A glycine lies in the middle of this binding site, on a strand where the lack of a side chain leaves its backbone open to a partner. Around it are hydrophobic side chains and many acidic ones. The target is a PqqD family protein from an unclassified Bacteroidota bacterium, possibly a single domain of it, and the binder is a nanobody. Every structure and binding effect described here is predicted by computer, and none has been measured in a lab.

The target sequence: MIDSNLILHKNPYIVSKVIDNDYLLIPIVEETMDMNNIFGISDVGAFIWDNIDGNTSINEIINKVISEYEIDEDIASLDVNEFIKDCFSQNLLNEVSVE

The starting nanobody: EVQLLESGGGLVQAGDSLRLSCAASGRTSGINAMGWFRQAPGKEREFVAAISRSGGRTYYADSVKGRFTISRDNAKNTVYLQMNSLKPEDTAIYYCAAQRLMGDLGATEEEDYDYWGQGTQVTVSS

Backbone model:
Amino acid sequence: MIDSNLILHKNPYIVSKVIDNDYLLIPIVEETMDMNNIFGISDVGAFIWDNIDGNTSINEIINKVISEYEIDEDIASLDVNEFIKDCFSQNLLNEVSVE
Amino acid sequence: EVQLLESGGGLVQAGDSLRLSCAASGRTSGINAMGWFRQAPGKEREFVAAISRSGGRTYYADSVKGRFTISRDNAKNTVYLQMNSLKPEDTAIYYCAAQRLMGDLGATEEEDYDYWGQGTQVTVSS
Repeated sequence: MIDSNLILHKNPYIVSKVIDNDYLLIPIVEETMDMNNIFGISDVGAFIWDNIDGNTSINEIINKVISEYEIDEDIASLDVNEFIKDCFSQNLLNEVSVE
Repeated sequence: EVQLLESGGGLVQAGDSLRLSCAASGRTSGINAMGWFRQAPGKEREFVAAISRSGGRTYYADSVKGRFTISRDNAKNTVYLQMNSLKPEDTAIYYCAAQRLMGDLGATEEEDYDYWGQGTQVTVSS
């Protein structure tokens, strides 16, 4: 279970771009975008990603999803936690150090 | 939650065309890429085609390139597979699949897809 008080920031070697209405996450390898390993994200995923800024806790992101989509907290928590779990497994996010 | 429902399967002659549809329902805002897999009798399920959320990026197995076209209509939450120049080897159950929240575009493994339909039978006679 991910601690909802954690604050996350994006891996600086991931470029996010909207191309032809697809929200894409593209790893940079050796100074070059790796177009062979492009991640697409859903509308909900893009909203979560855009709120990961190094200053916003997971709990705050969940509250923003509740407000944006007018859904129950358990549904919003599931989406946010699953998205973040997927991002960690792909090295797209890092925790912000407290210090 | 998301449910996928395939339709459009049937019995056709070699050389014919057939169009499959996959309607998505439920919380479709959480869907990313969608695709088609197929399973012939006695074989493992194999990748056929995939399409990005917007429809702007498409991917095909080598065995179907030039004959099959994947497309989507996001207003209807529906993905299509246009199958032309059908061969007896295309006989299979065709399954619609979708990625939840995020995923590698161009993914060809079953494990890369989270939602699955029940399948629709396509039979191509010689």

Residues are numbered sequentially along each chain, not by an antibody scheme. The glycine is the target's Gly40, and the nanobody's CDR3 loop runs alongside it, pairing backbone to backbone. CDR1 reaches the same strand and the target's Asp43 and Val44, while CDR2 meets the target's Asp20, Asn21 and Asp22. Each mutant carries one change and is compared with its parent, the best design up to that point.

What happens when the nanobody's Ser54 changes to Arg? This CDR2 serine hydrogen bonds to the target's Asp22 and the backbone of Asp20, and rests against Asn21. Predicted binding is stronger, and the mutant becomes the parent. The arginine keeps a backbone bond to Asp22, lies along Asn21 and Asp22, and forms a salt bridge with the target's Asp43. Nearby, the nanobody's Gly56 gains a bond to Asp22, while its Arg53 lets go of Asn21 and Ser42. A long, positive side chain probably suits a patch with so many aspartates.

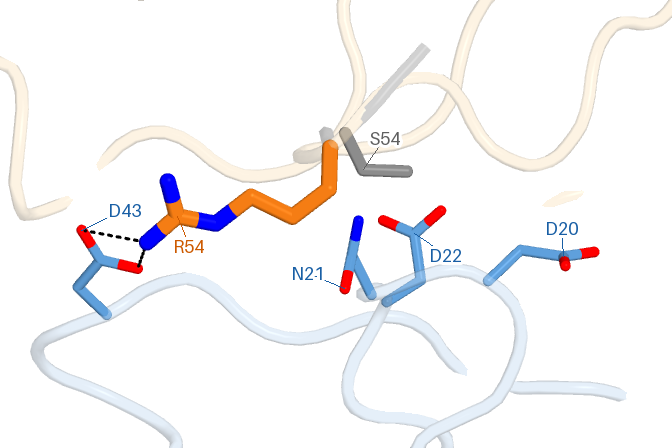
Ser54 to Arg, with the old side chain in gray, the new one in orange, and the target's Asp20, Asn21, Asp22 and Asp43 in blue. The close-ups each come from a single predicted structure, whose polar contacts are dashed; some don't hold up in repeat predictions, and the text doesn't count them.

How does Arg100 to Asn fare in CDR3? The arginine forms a salt bridge with the target's Asp79 and leans on Glu82. Predicted affinity is about the same, so the parent stays. The asparagine hydrogen bonds to Glu82, which suggests that a neutral polar contact can stand in for the charge here.

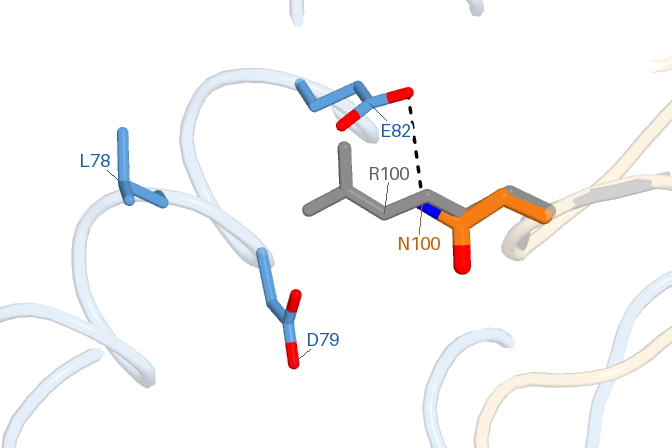
Arg100 to Asn, near the target's Leu78, Asp79 and Glu82.

What about Met102 to Asn, further along CDR3? The methionine nestles among the target's Phe39, Ile41, Phe83, Asp86, Cys87 and Leu92. Predicted binding is far weaker. The mutant has no reliable docked position, so there are no new contacts to describe. A short, polar amide is probably a poor substitute for methionine in this mostly hydrophobic pocket.

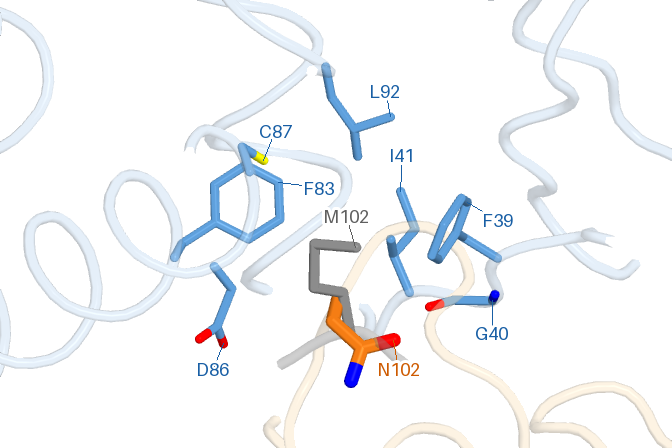
Met102 to Asn, laid onto the parent's pose among the target's Phe39, Ile41, Phe83, Asp86, Cys87 and Leu92.

What does Gly103 to Ser do next door? The nanobody's glycine shares a backbone hydrogen bond with the target's Gly40. The mutant's predicted affinity is much lower. That bond survives, but CDR1 shifts: its Ser29 trades backbone bonds with the target's Asp43 and Val44 for a bond to Asp79, and its Asn32 stops pressing on Gly40. The two backbones may lie so close that even a small side chain disturbs the fit.

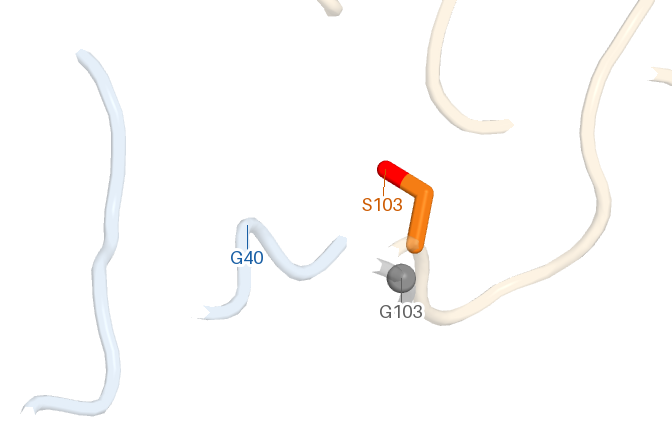
Gly103 to Ser, beside the target's Gly40.

How does CDR1 respond to Ile31 to Val? The isoleucine only grazes the target's Ser42. Predicted binding is essentially unchanged, and the parent is kept. Valine grazes Ser42 too, so the methyl group that is removed seems to contribute little.

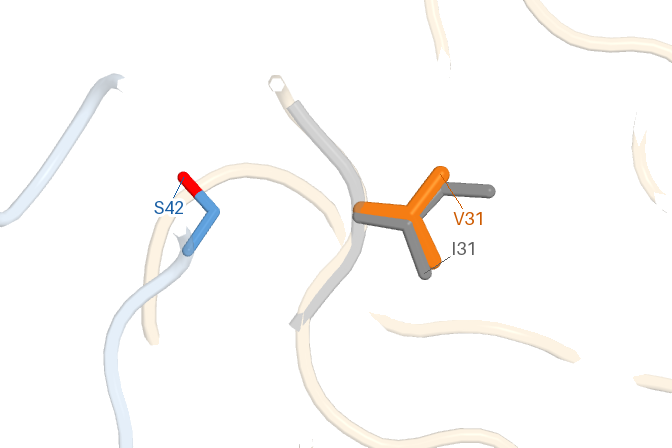
Ile31 to Val, next to the target's Ser42.

What comes of changing Arg53 to Gly in CDR2? The arginine makes a salt bridge with the target's Asp43, and its backbone bonds to Asp22. Here predicted binding is weaker. Glycine makes neither interaction and merely brushes Asp22, though the nanobody's Arg54 picks up a bond to the backbone of the target's Asn21. The cost may come from giving up contacts while also making the loop more flexible.

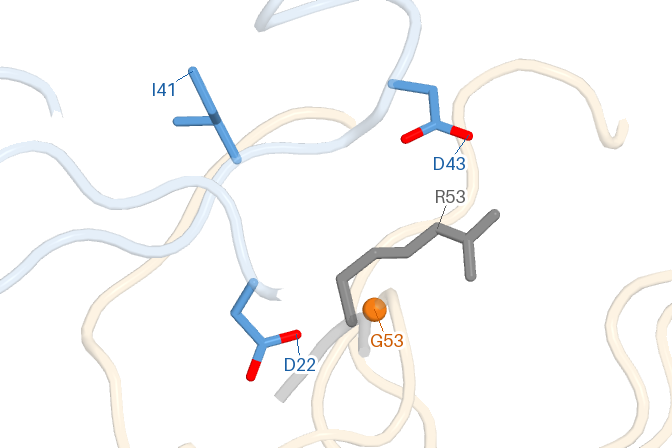
Arg53 to Gly, with the target's Asp22, Ile41 and Asp43.

Back in CDR3, what is the effect of Met102 to Gly? The parent's methionine fills the pocket lined by the target's Phe39, Ile41, Phe83 and Leu92. Predicted affinity is far lower, and the mutant cannot be placed on the target with any certainty. With no side chain, glycine would presumably leave the pocket empty.

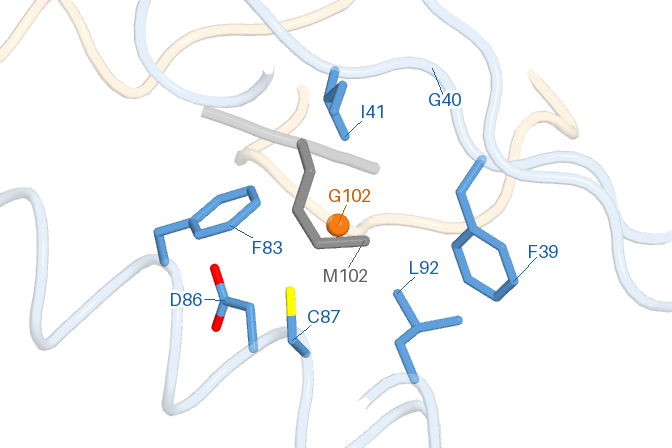
Met102 to Gly, with the target's Phe39, Ile41, Phe83, Asp86, Cys87 and Leu92.

And the nanobody's Met102 to Asp? Besides its hydrophobic neighbors, the methionine touches the target's Asp86. Once more, predicted binding is much weaker, with no dependable model of the complex. Aspartate would bury a negative charge next to another acid. Since Asn and Gly also fare badly, though, the likely common cause is the loss of a long, nonpolar side chain.

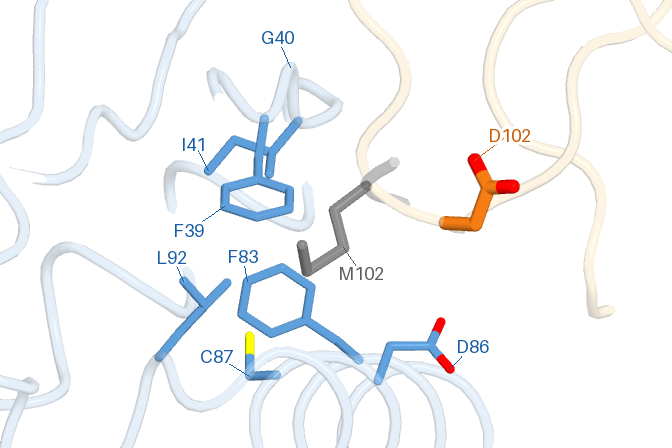
Met102 to Asp, shown with the target's Phe39, Ile41, Phe83, Asp86, Cys87 and Leu92.

Where does Ile31 to His lead? This CDR1 isoleucine has only its faint contact with the target's Ser42. Predicted affinity comes out much lower. Histidine just skims Ser42 and Asp43, but its neighbors move: the nanobody's Ser29 loses its backbone bonds to the target's Asp43 and Val44, and Asn32 loses its bond to Gly40. New contacts from the nanobody's Arg27 and Arg53 do not compensate. Given that valine is tolerated, a branched nonpolar side chain may help hold CDR1 in shape.

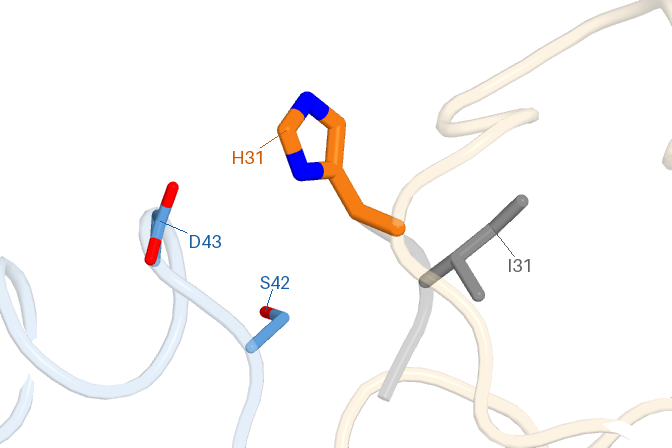
Ile31 to His, near the target's Ser42 and Asp43.

What if the nanobody's Arg53 changes to Pro? At stake are the arginine's salt bridge with the target's Asp43 and its backbone bond to Asp22. Predicted binding holds about level, and the parent stays. Proline loses both and only lightly meets Asp22 and Ile41, while the nanobody's Asn32 slips off the target's Ser42. The contacts don't explain this tolerance, but proline's rigid ring may steady the loop in a way glycine cannot.

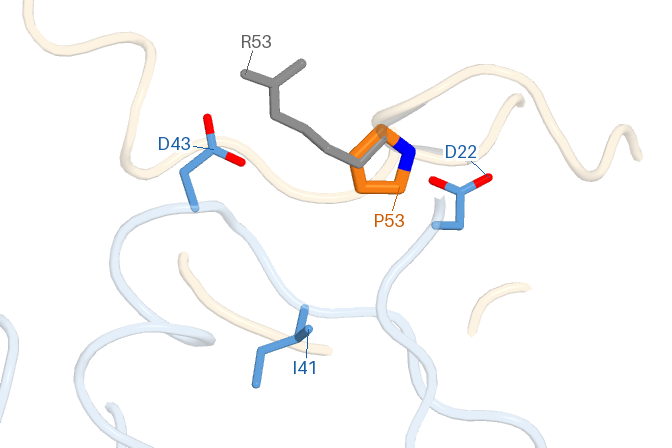
Arg53 to Pro, with the target's Asp22, Ile41 and Asp43.

How does Arg53 to Ser compare? It replaces the same CDR2 arginine, with its links to the target's Asp22 and Asp43. This mutant has lower predicted affinity. Serine hardly reaches Asp22 and Ile41, and the nanobody's Ser29 loses its backbone bonds to Asp43 and Val44, although its Arg54 and Leu105 gain contacts. Taken together, the mutants suggest that position 53 needs either arginine's interactions or proline's stiffness.

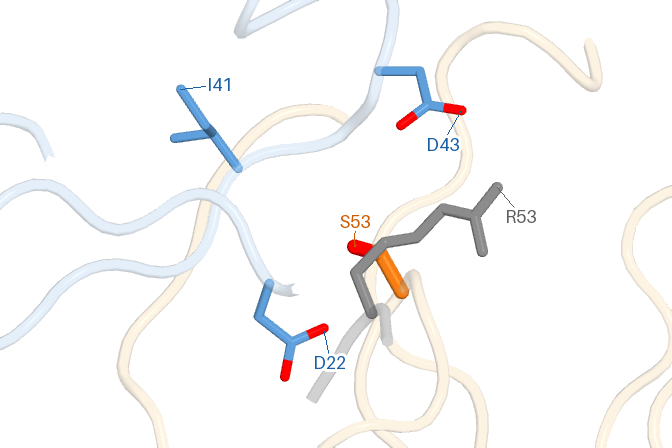
Arg53 to Ser, beside the target's Asp22, Ile41 and Asp43.

What does Gly56 to Phe bring to CDR2? The glycine's backbone hydrogen bonds to the target's Asp22. Predicted binding is weaker than the parent's. The ring settles against the target's Asp20 and Asn21, but the hydrogen bond is gone. An aromatic group on such a polar loop is probably a poor trade for that bond.

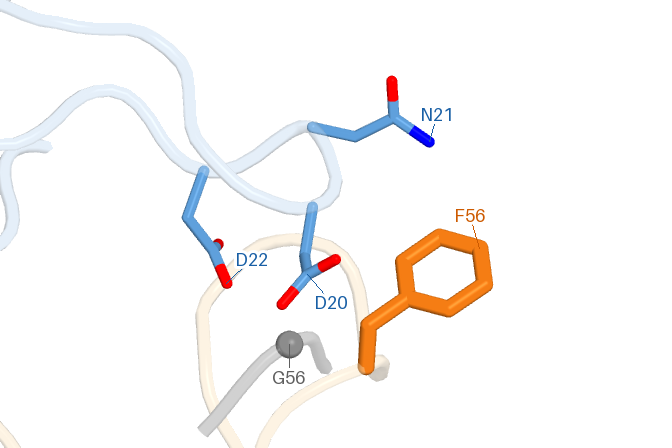
Gly56 to Phe, near the target's Asp20, Asn21 and Asp22.

What follows from Asp104 to Leu in CDR3? In the parent, the aspartate makes only slight contact with the target's Ile38 and Phe39. Predicted affinity is higher, and this mutant, which also carries Arg54, becomes the parent. Leucine sits snugly against the target's Asn37 and Phe39. It likely helps both by covering an aromatic ring with a nonpolar side chain and by removing a negative charge near an acidic target.

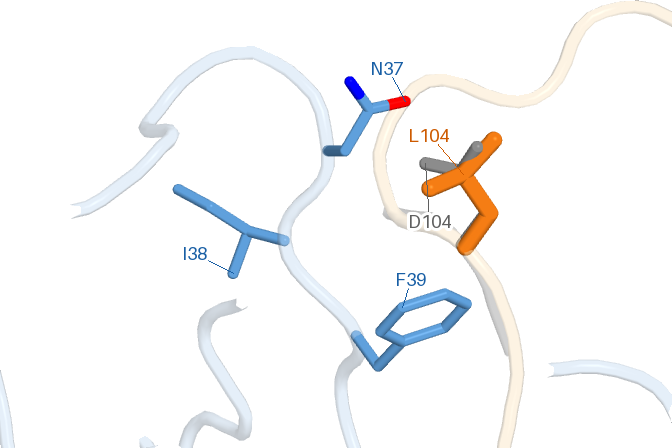
Asp104 to Leu, with the target's Asn37, Ile38 and Phe39.

How does Gly55 to Arg play out? This CDR2 glycine scarcely touches the target's Asp22. Predicted binding is far weaker, and no trustworthy pose emerges, so contacts offer no explanation. The loop may need a backbone turn that glycine makes easily, or there may be no room for arginine, however suitable its charge.

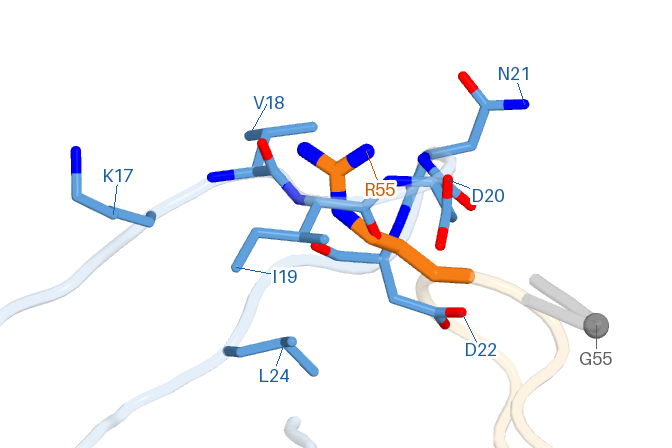
Gly55 to Arg, laid onto the parent's pose near the target's Lys17 through Asp22 and Leu24.

What is the result of Ser29 to Lys in CDR1? The serine pairs with the target's Asp43 and Val44 through backbone hydrogen bonds. Predicted affinity hardly moves, and the parent is retained. Lysine keeps both bonds and adds no salt bridge, consistent with a position that works mainly through its backbone.

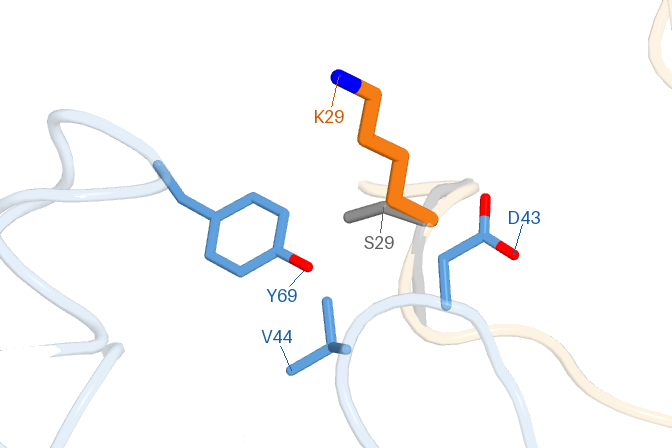
Ser29 to Lys, near the target's Asp43, Val44 and Tyr69.

What happens with Ser52 to His in CDR2? The serine hydrogen bonds to the target's Asp22. The change makes predicted binding weaker. Histidine only grazes Asp22, and the nanobody's Arg53 loses its hold on both Asp22 and Asp43, despite new contacts from its Arg54, Gly55 and Leu105. A small hydroxyl seems to fit where a ring pushes the loop out of position.

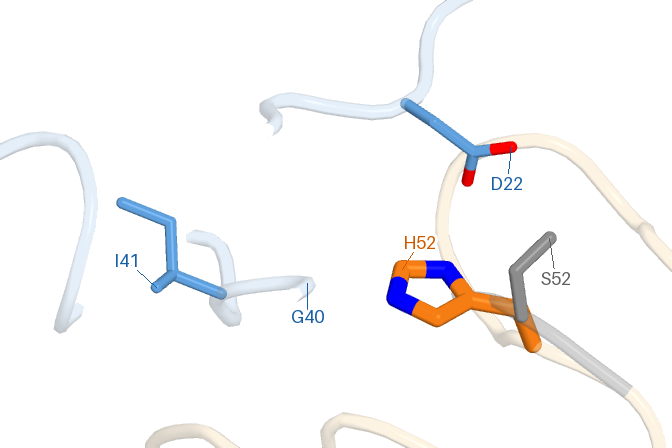
Ser52 to His, with the target's Asp22, Gly40 and Ile41.

And what of Ser29 to Tyr? The CDR1 serine's contacts are its backbone bonds to the target's Asp43 and Val44. Predicted affinity is much the same, so the parent stands. Tyrosine loses the bond to Asp43 but keeps the one to Val44, lies against the target's Val44 and Tyr69, and hydrogen bonds to Asp79. The gains and the loss may roughly cancel.

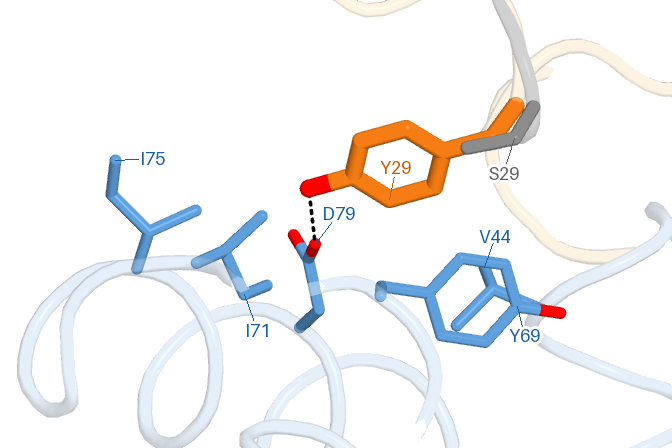
Ser29 to Tyr, among the target's Val44, Tyr69, Ile71, Ile75 and Asp79.

The best design overall carries two changes, Ser54 to Arg and Asp104 to Leu. Its predicted binding is far stronger than the starting nanobody's, and its interface is modelled with confidence.

The final sequence: EVQLLESGGGLVQAGDSLRLSCAASGRTSGINAMGWFRQAPGKEREFVAAISRRGGRTYYADSVKGRFTISRDNAKNTVYLQMNSLKPEDTAIYYCAAQRLMGLLGATEEEDYDYWGQGTQVTVSS

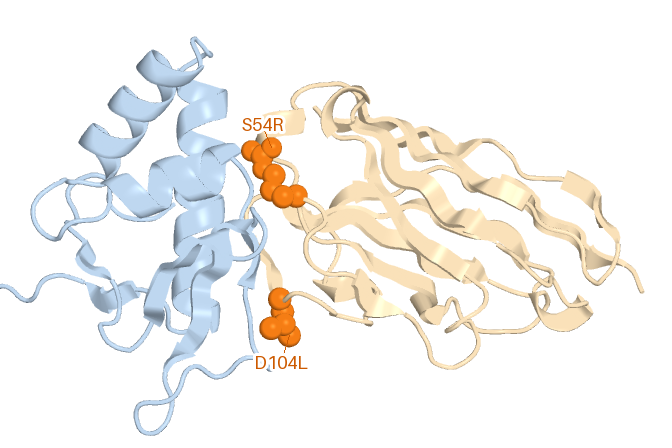
The final complex, with the target in pale blue, the nanobody in pale orange, and the side chains that differ from the start as orange spheres.

What does this target want from a binder? The predictions favor a CDR3 that pairs its backbone with the target's Ile38, Gly40 and Ser42. They favor methionine at nanobody position 102 to fill the hydrophobic pocket, glycine at 103, and a nonpolar side chain such as leucine at 104 to cover the target's Phe39. The nanobody's Leu101, Leu105 and Asn32 also hold this central region, though none was varied.

At the target's Asp22 and Asp43, the predictions favor a CDR2 with serine at 52, arginine or proline at 53, arginine at 54, and glycines at 55 and 56. In CDR1 they favor isoleucine or valine at 31 and intact backbone bonding from 29, whose side chain can vary. Position 100 in CDR3 accepts arginine or asparagine.

The changes to avoid, by these predictions, are a short polar side chain or none at 102, side chains in place of the glycines tested, histidine at 31 or 52, and glycine or serine at 53. Positive charge alone is no guide on this acidic target: the added charge that improves predicted binding is the one that reaches an aspartate to form a salt bridge.